The starting design is a 93-residue helical minibinder that rests its first two helices against ribose-5-phosphate isomerase.

Target sequence: MNIYLAGDHAGFALKEAIRQYLAGRGFPVQDFGPVSFDPGDDYPDFVIPLARKVAAEKDRKGIAVAGTGQGEAIVANKVKGIRAAVYYGGSLDIVRLSRQHNDANVLCLGARFITQEEAIDAITLWLETDFEGGRHERRIKKIDQIEQ

Starting binder: SGELMRQFEASRAGFDRYIAKYGADDPELPESFRDLLRLFEVLHRADPEALREVEALRRRFRRLRPRARDPRALYAETFAELRRIVRRVDAAR

Folding the sequences together gives this model.
Amino acid sequence: MNIYLAGDHAGFALKEAIRQYLAGRGFPVQDFGPVSFDPGDDYPDFVIPLARKVAAEKDRKGIAVAGTGQGEAIVANKVKGIRAAVYYGGSLDIVRLSRQHNDANVLCLGARFITQEEAIDAITLWLETDFEGGRHERRIKKIDQIEQ
Amino acid sequence: SGELMRQFEASRAGFDRYIAKYGADDPELPESFRDLLRLFEVLHRADPEALREVEALRRRFRRLRPRARDPRALYAETFAELRRIVRRVDAAR
Repeated sequence: MNIYLAGDHAGFALKEAIRQYLAGRGFPVQDFGPVSFDPGDDYPDFVIPLARKVAAEKDRKGIAVAGTGQGEAIVANKVKGIRAAVYYGGSLDIVRLSRQHNDANVLCLGARFITQEEAIDAITLWLETDFEGGRHERRIKKIDQIEQ
Repeated sequence: SGELMRQFEASRAGFDRYIAKYGADDPELPESFRDLLRLFEVLHRADPEALREVEALRRRFRRLRPRARDPRALYAETFAELRRIVRRVDAAR
């Protein structure tokens, strides 16, 4: 499974830690940037290419890392075929359900609100959790109709 | 050598461009600077002494920045200490 990373300056440190974690787990990773810390960067410049890559192929997953998770989710969700979910701390149930019920293919992390350990726990759970299908697939098809 | 030093120089350049555009007293800059310090904590995770030093810099900055009468001087002082840490670790590789 190929995993795609992107973020901005606020998420840069956490994205580096995530990249190393995923590499240590043997995942092929492509990092869409940024490649250096720049407090003036703009998260859409990195999240848009990530989202397009995830949308182009079934079974691809993206992890977007910025300050709150909100802006990168807004951006990613404007790309047809993306179902981006947000995690910025709290119960990991919301992460699990984003897979089980929503078939989320992008996970957006609020780096300023979570620890590295929380992010890694969320990613591990998210990558291990399958979509349940059934009634949830019917609901996702209605989302797809908006994008028609 | 040089991967840590290259990251430091790139980070410093990005920070300098930000200050040129928005000023050293910009209210959003302290949080972005803490993001930069967190990066160097990650980059030094395998060197416990360097990690402790960078963590101490971040704690010092957090304590001092709200009351700094000269924010530019505080950023410059913190960068100088960070550069010293980075240079030491980079030279040991």

All structures and binding outcomes here are computational estimates, and none has been measured.

Binder helix 1 follows a target loop, with S11 against target F37, R17 in a salt bridge with target D38, and Y18 on target P39. On helix 2, E31 and D35 both pair with target R112, while binder R38 puts a like charge nearby. Binder L36, L39 and V42 cover a strip formed by target F37, F12, A13 and E16, and binder R45, in the following loop, hydrogen-bonds to target Q20. This design is the first baseline, meaning the best so far, from which each candidate is built and against which it is judged.

The first mutation, F15M in helix 1, is predicted to be neutral. The phenylalanine only grazes target P39, and the more flexible methionine settles against it, but the closer contact brings no clear advantage. F15 stays.

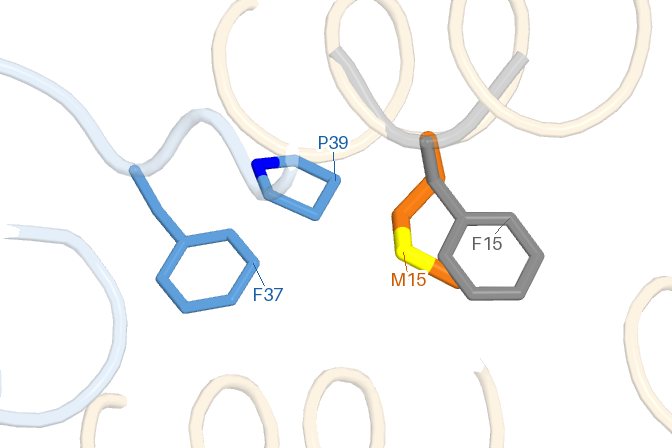
Binder F15M beside target F37 and P39, with the old side chain in gray, the new one in orange and target residues in blue. In every panel, a dashed line is a polar contact in that particular model; the description keeps to bonds found in a majority of the models.

L39P, in helix 2, is expected to hurt badly. The leucine lies against target F12 and A13, and with proline the binder has no reliable placement. Proline both removes much of that nonpolar surface and tends to break helices, so either effect could be responsible.

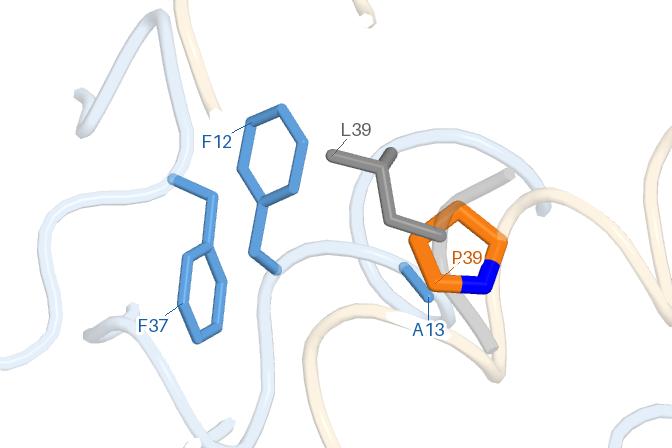
Binder L39P with target F12, A13 and F37.

The pair Q7F and G14W is strongly disfavored by the calculation. In the baseline, Q7 skims target F12 and V35 through F37, and G14 skims target F37 through P39. The candidate has no dependable binding mode. Two large rings may crowd helix 1 off the loop, though their effects can't be separated.

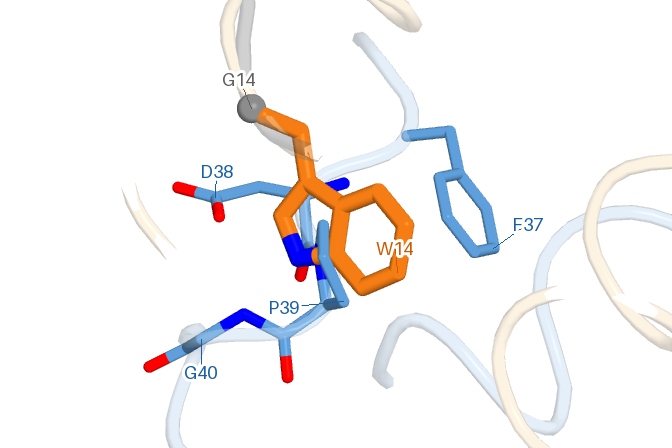
Binder G14W, laid onto the earlier design's pose, with target F37, D38, P39 and G40.

With Q7M and D35E together, predicted affinity rises. M7 sits against target F12 and S36, which the glutamine only brushes, and E35 keeps the aspartate's contacts with target A10 and F37 and its salt bridge to R112. Binder R38, L39 and R45 also gain packing against target A13, E16 and Q20, respectively. A flexible nonpolar chain plausibly suits the F12 ring, and a longer acid may let helix 2 seat better, but neither mutation can be credited alone. Both enter the baseline.

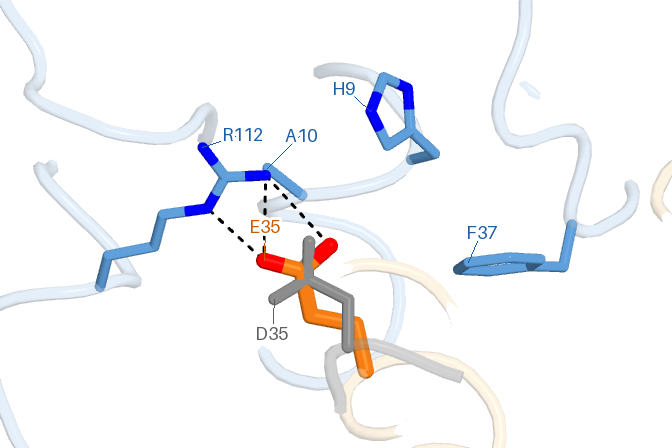
Binder D35E with target H9, A10, F37 and R112.

S11F, in helix 1, is predicted to be highly deleterious. The serine is in light contact with target F37, and with phenylalanine no convincing complex emerges. There is probably too little room for a second ring here.

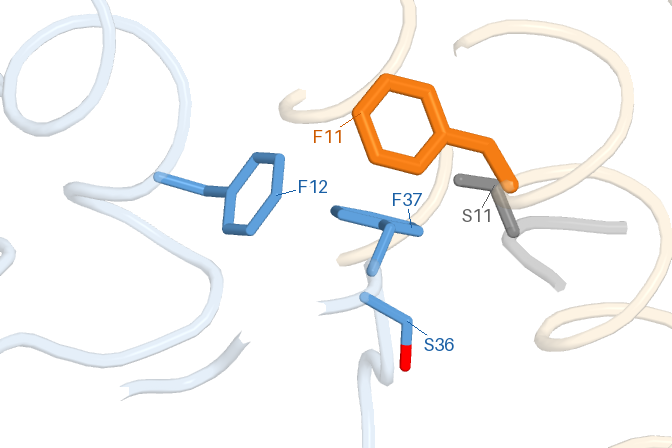
Binder S11F with target F12, S36 and F37.

The L39V candidate underperforms in silico by a wide margin. L39 now spans target F12, A13 and E16, whereas the valine version can't be placed with confidence. Valine is nonpolar but shorter and less comfortable in a helix. Taken with the proline result, this suggests that leucine's reach, its helical preference or both matter.

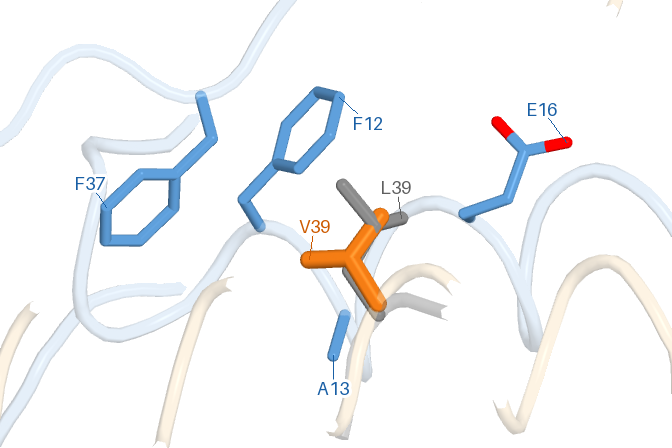
Binder L39V with target F12, A13, E16 and F37.

For Y18R, predicted affinity falls steeply. The tyrosine in helix 1 covers target P39 and G40, and the arginine candidate finds no well-defined position on the target. Proline and glycine offer a good resting surface for an aromatic ring, which a flexible charged chain probably can't use as well.

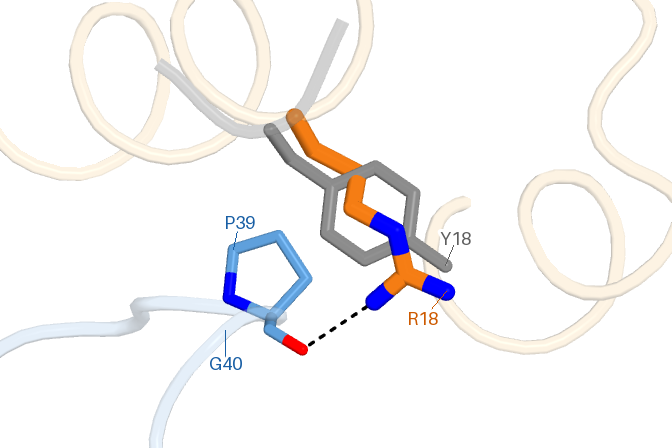
Binder Y18R with target P39 and G40.

L43R, in helix 2, is heavily disfavored by the calculation. The leucine leans on target E16, so a salt bridge might seem available, yet with arginine the binder's placement becomes uncertain. A neighboring glutamate can serve as a packing surface without rewarding an opposite charge.

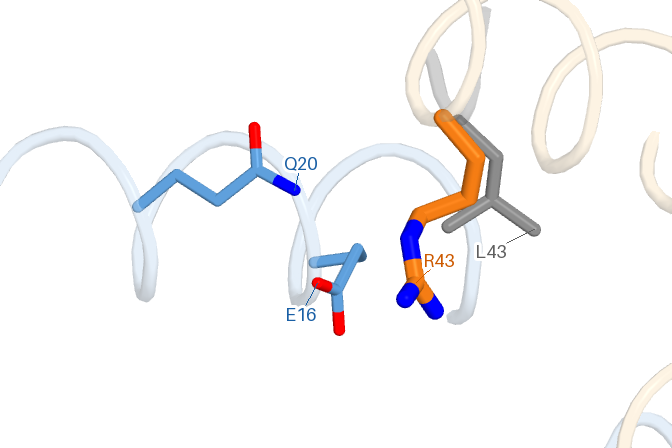
Binder L43R with target E16 and Q20.

At the same position, L43Y is expected to hurt greatly. Tyrosine still meets target E16, but binder M7 loses its packing against target F12 and S36, as does binder E31 against target R112. Both replacements are longer than leucine, so extra size here may shift the binder out of its fit.

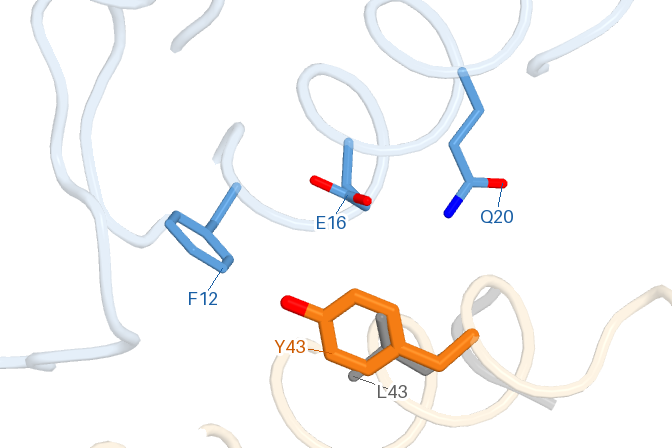
Binder L43Y with target F12, E16 and Q20.

A10L, in the binder's first helix, is predicted to be strongly deleterious. The alanine just reaches target S36 and F37. Leucine makes fuller contact with S36, and binder S11 gains a hydrogen bond to the target F37 backbone. However, binder E35 loses both its contact with target A10 and its salt bridge to R112, so a local gain seems to cost helix 2 its seating.

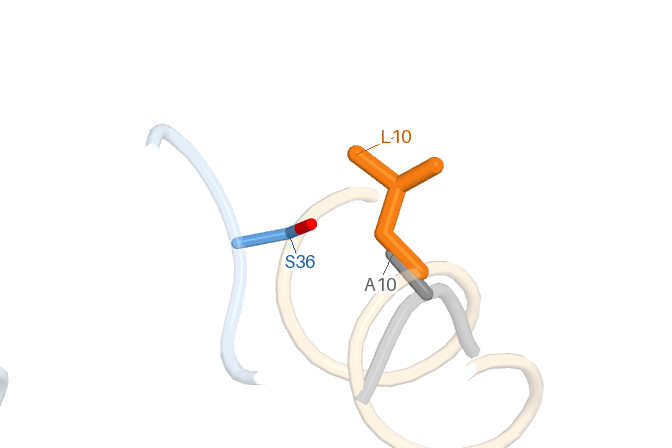
Binder A10L beside target S36.

The binder mutation A10N underperforms in silico, though less severely than leucine. Asparagine, like alanine, only brushes target S36 and F37. Binder S11 gains packing and a backbone hydrogen bond at target F37, and binder F15 closes on target P39, but E35 loses the same contacts as with leucine and binder R38 eases off target A13. Both larger residues appear to favor helix 1 at the expense of helix 2, and the alanine stays.

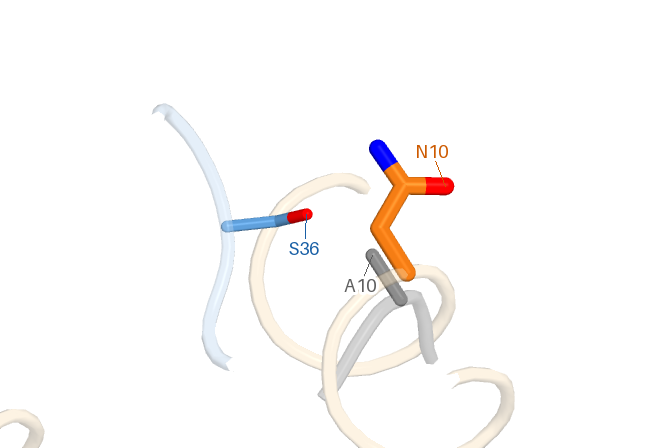
Binder A10N beside target S36.

G14A leaves predicted affinity about level. Glycine lies lightly along target F37 through P39, and the added methyl rests on D38. Meanwhile, the salt bridges from binder R17 to target D38 and from binder E35 to target R112 disappear, as does binder R38's packing against target A13. Gains and losses may offset each other, and the baseline keeps glycine.

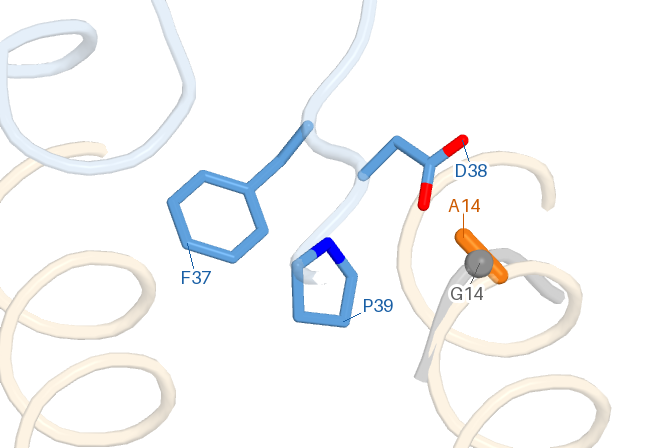
Binder G14A with target F37, D38 and P39.

Combining G14Q with R45P is expected to hurt considerably. Q14 presses against target F37 and D38, while proline gives up the arginine's hydrogen bond and packing with target Q20. Binder R17 loses its salt bridge too, and binder M7 and R38 loosen from target S36 and A13, respectively. The cause could be crowding at position 14, the altered loop at 45, or both.

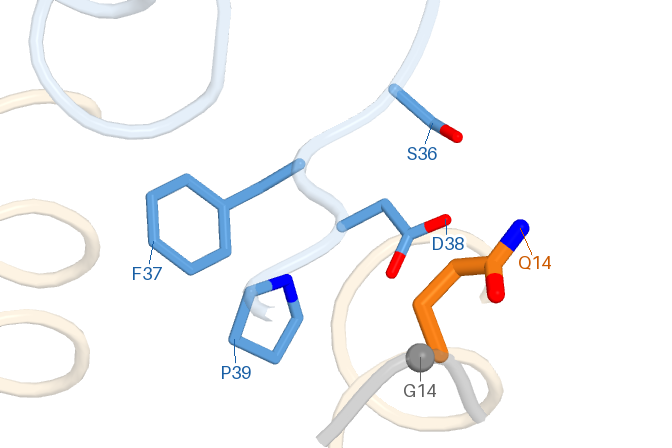
Binder G14Q with target S36, F37, D38 and P39.

E31L, in helix 2, outperforms the baseline in silico. The glutamate both lies against target R112 and forms a salt bridge with it, and leucine keeps only the packing. Since binder E35 already pairs with that charge, a second acid may add little, while leucine can cover the arginine's hydrocarbon stem at a lower cost in shedding water. E31L is carried forward with Q7M and D35E.

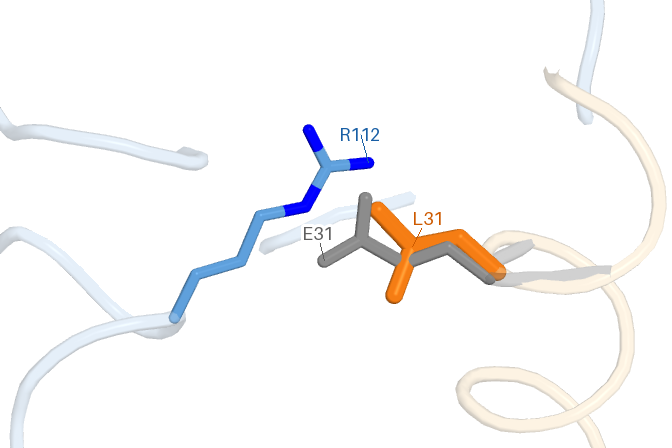
Binder E31L beside target R112.

With R17Y and S32F, predicted affinity falls sharply. In the baseline, R17 pairs with target D38, and S32 in helix 2 sits at the edge of target H9, F37 and P39. The candidate yields no trustworthy arrangement of the two proteins. Losing the charge pair and forcing a ring into a small space are both plausible causes, and neither is tested alone.

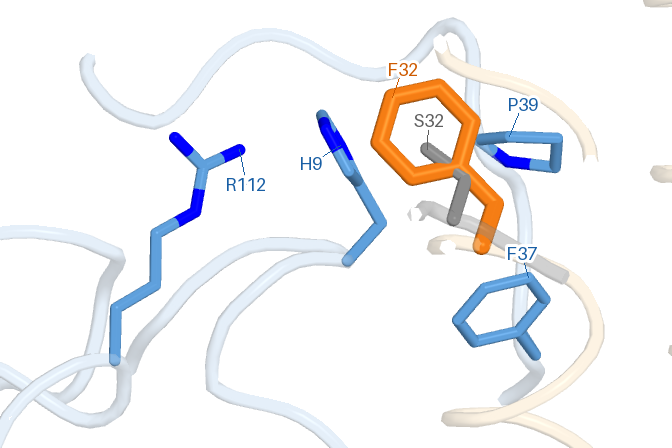
Binder S32F with target H9, F37, P39 and R112.

R72E, in helix 4, is predicted to be neutral. Neither side chain makes lasting contact with the target, which fits the outcome. Binder S11 gains its hydrogen bond to the target F37 backbone, for reasons the contacts don't reveal. The mutation is not kept.

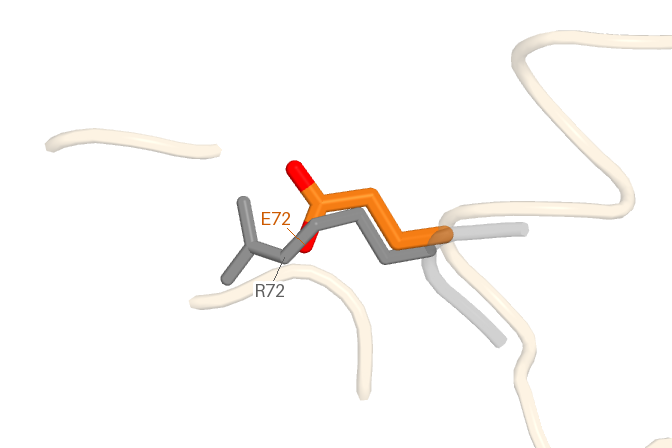
Binder R72E, with no target residue close enough to be drawn.

R38A, in helix 2, is expected to help. Arginine and alanine alike make only glancing contact with target A13, so the contact changes lie elsewhere. Binder S11 gains packing and a backbone hydrogen bond at target F37, and binder R45 trades packing against target Q20 for a hydrogen bond to Q116. R38 is near target R112 in the starting design, so removing its charge or bulk may let the binder settle better. This candidate becomes the baseline.

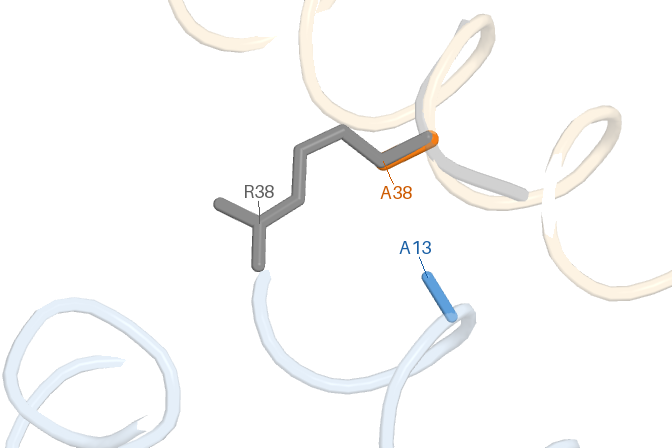
Binder R38A beside target A13.

The best design overall carries Q7M, E31L, D35E and R38A. It far outperforms the start in silico, and its interface is predicted with confidence.

Final binder: SGELMRMFEASRAGFDRYIAKYGADDPELPLSFRELLALFEVLHRADPEALREVEALRRRFRRLRPRARDPRALYAETFAELRRIVRRVDAAR

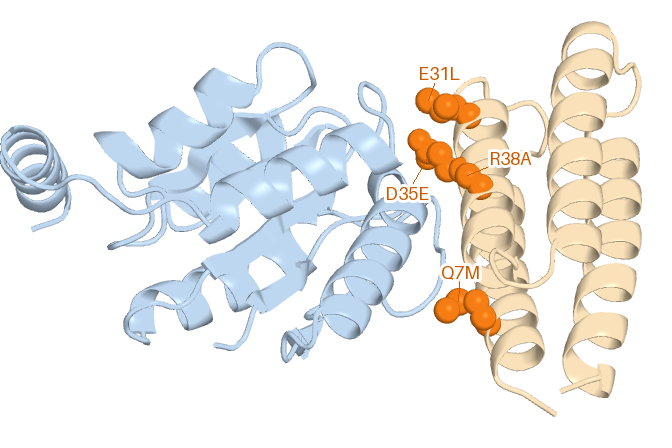
The whole final complex, with the target in pale blue, the binder in pale orange and side chains that differ from the start as orange spheres.

For this target, the predictions favor a helix 2 with medium-sized nonpolar side chains: binder L36 on target F37, and binder L39, V42 and L43 over target F12, A13, E16 and A17. Leucine is preferred to every alternative tried at 39 and 43. Around target R112, they favor one acid at binder position 35, a leucine at 31 and a small, uncharged residue at 38.

On helix 1, the favored design has a methionine at 7 against target F12 and S36, an arginine at 17 for target D38, and an aromatic ring at 18 over target P39 and G40. Binder positions 10, 11 and 14 face the target loop and appear best kept small, with S11 hydrogen-bonding to its backbone. Beyond helix 2, binder R45 adds a polar contact with target Q116. The calculations disfavor bulk at those small positions, proline or valine at 39, arginine at 18 or 43, and new contacts on one helix that come at the cost of the other's fit.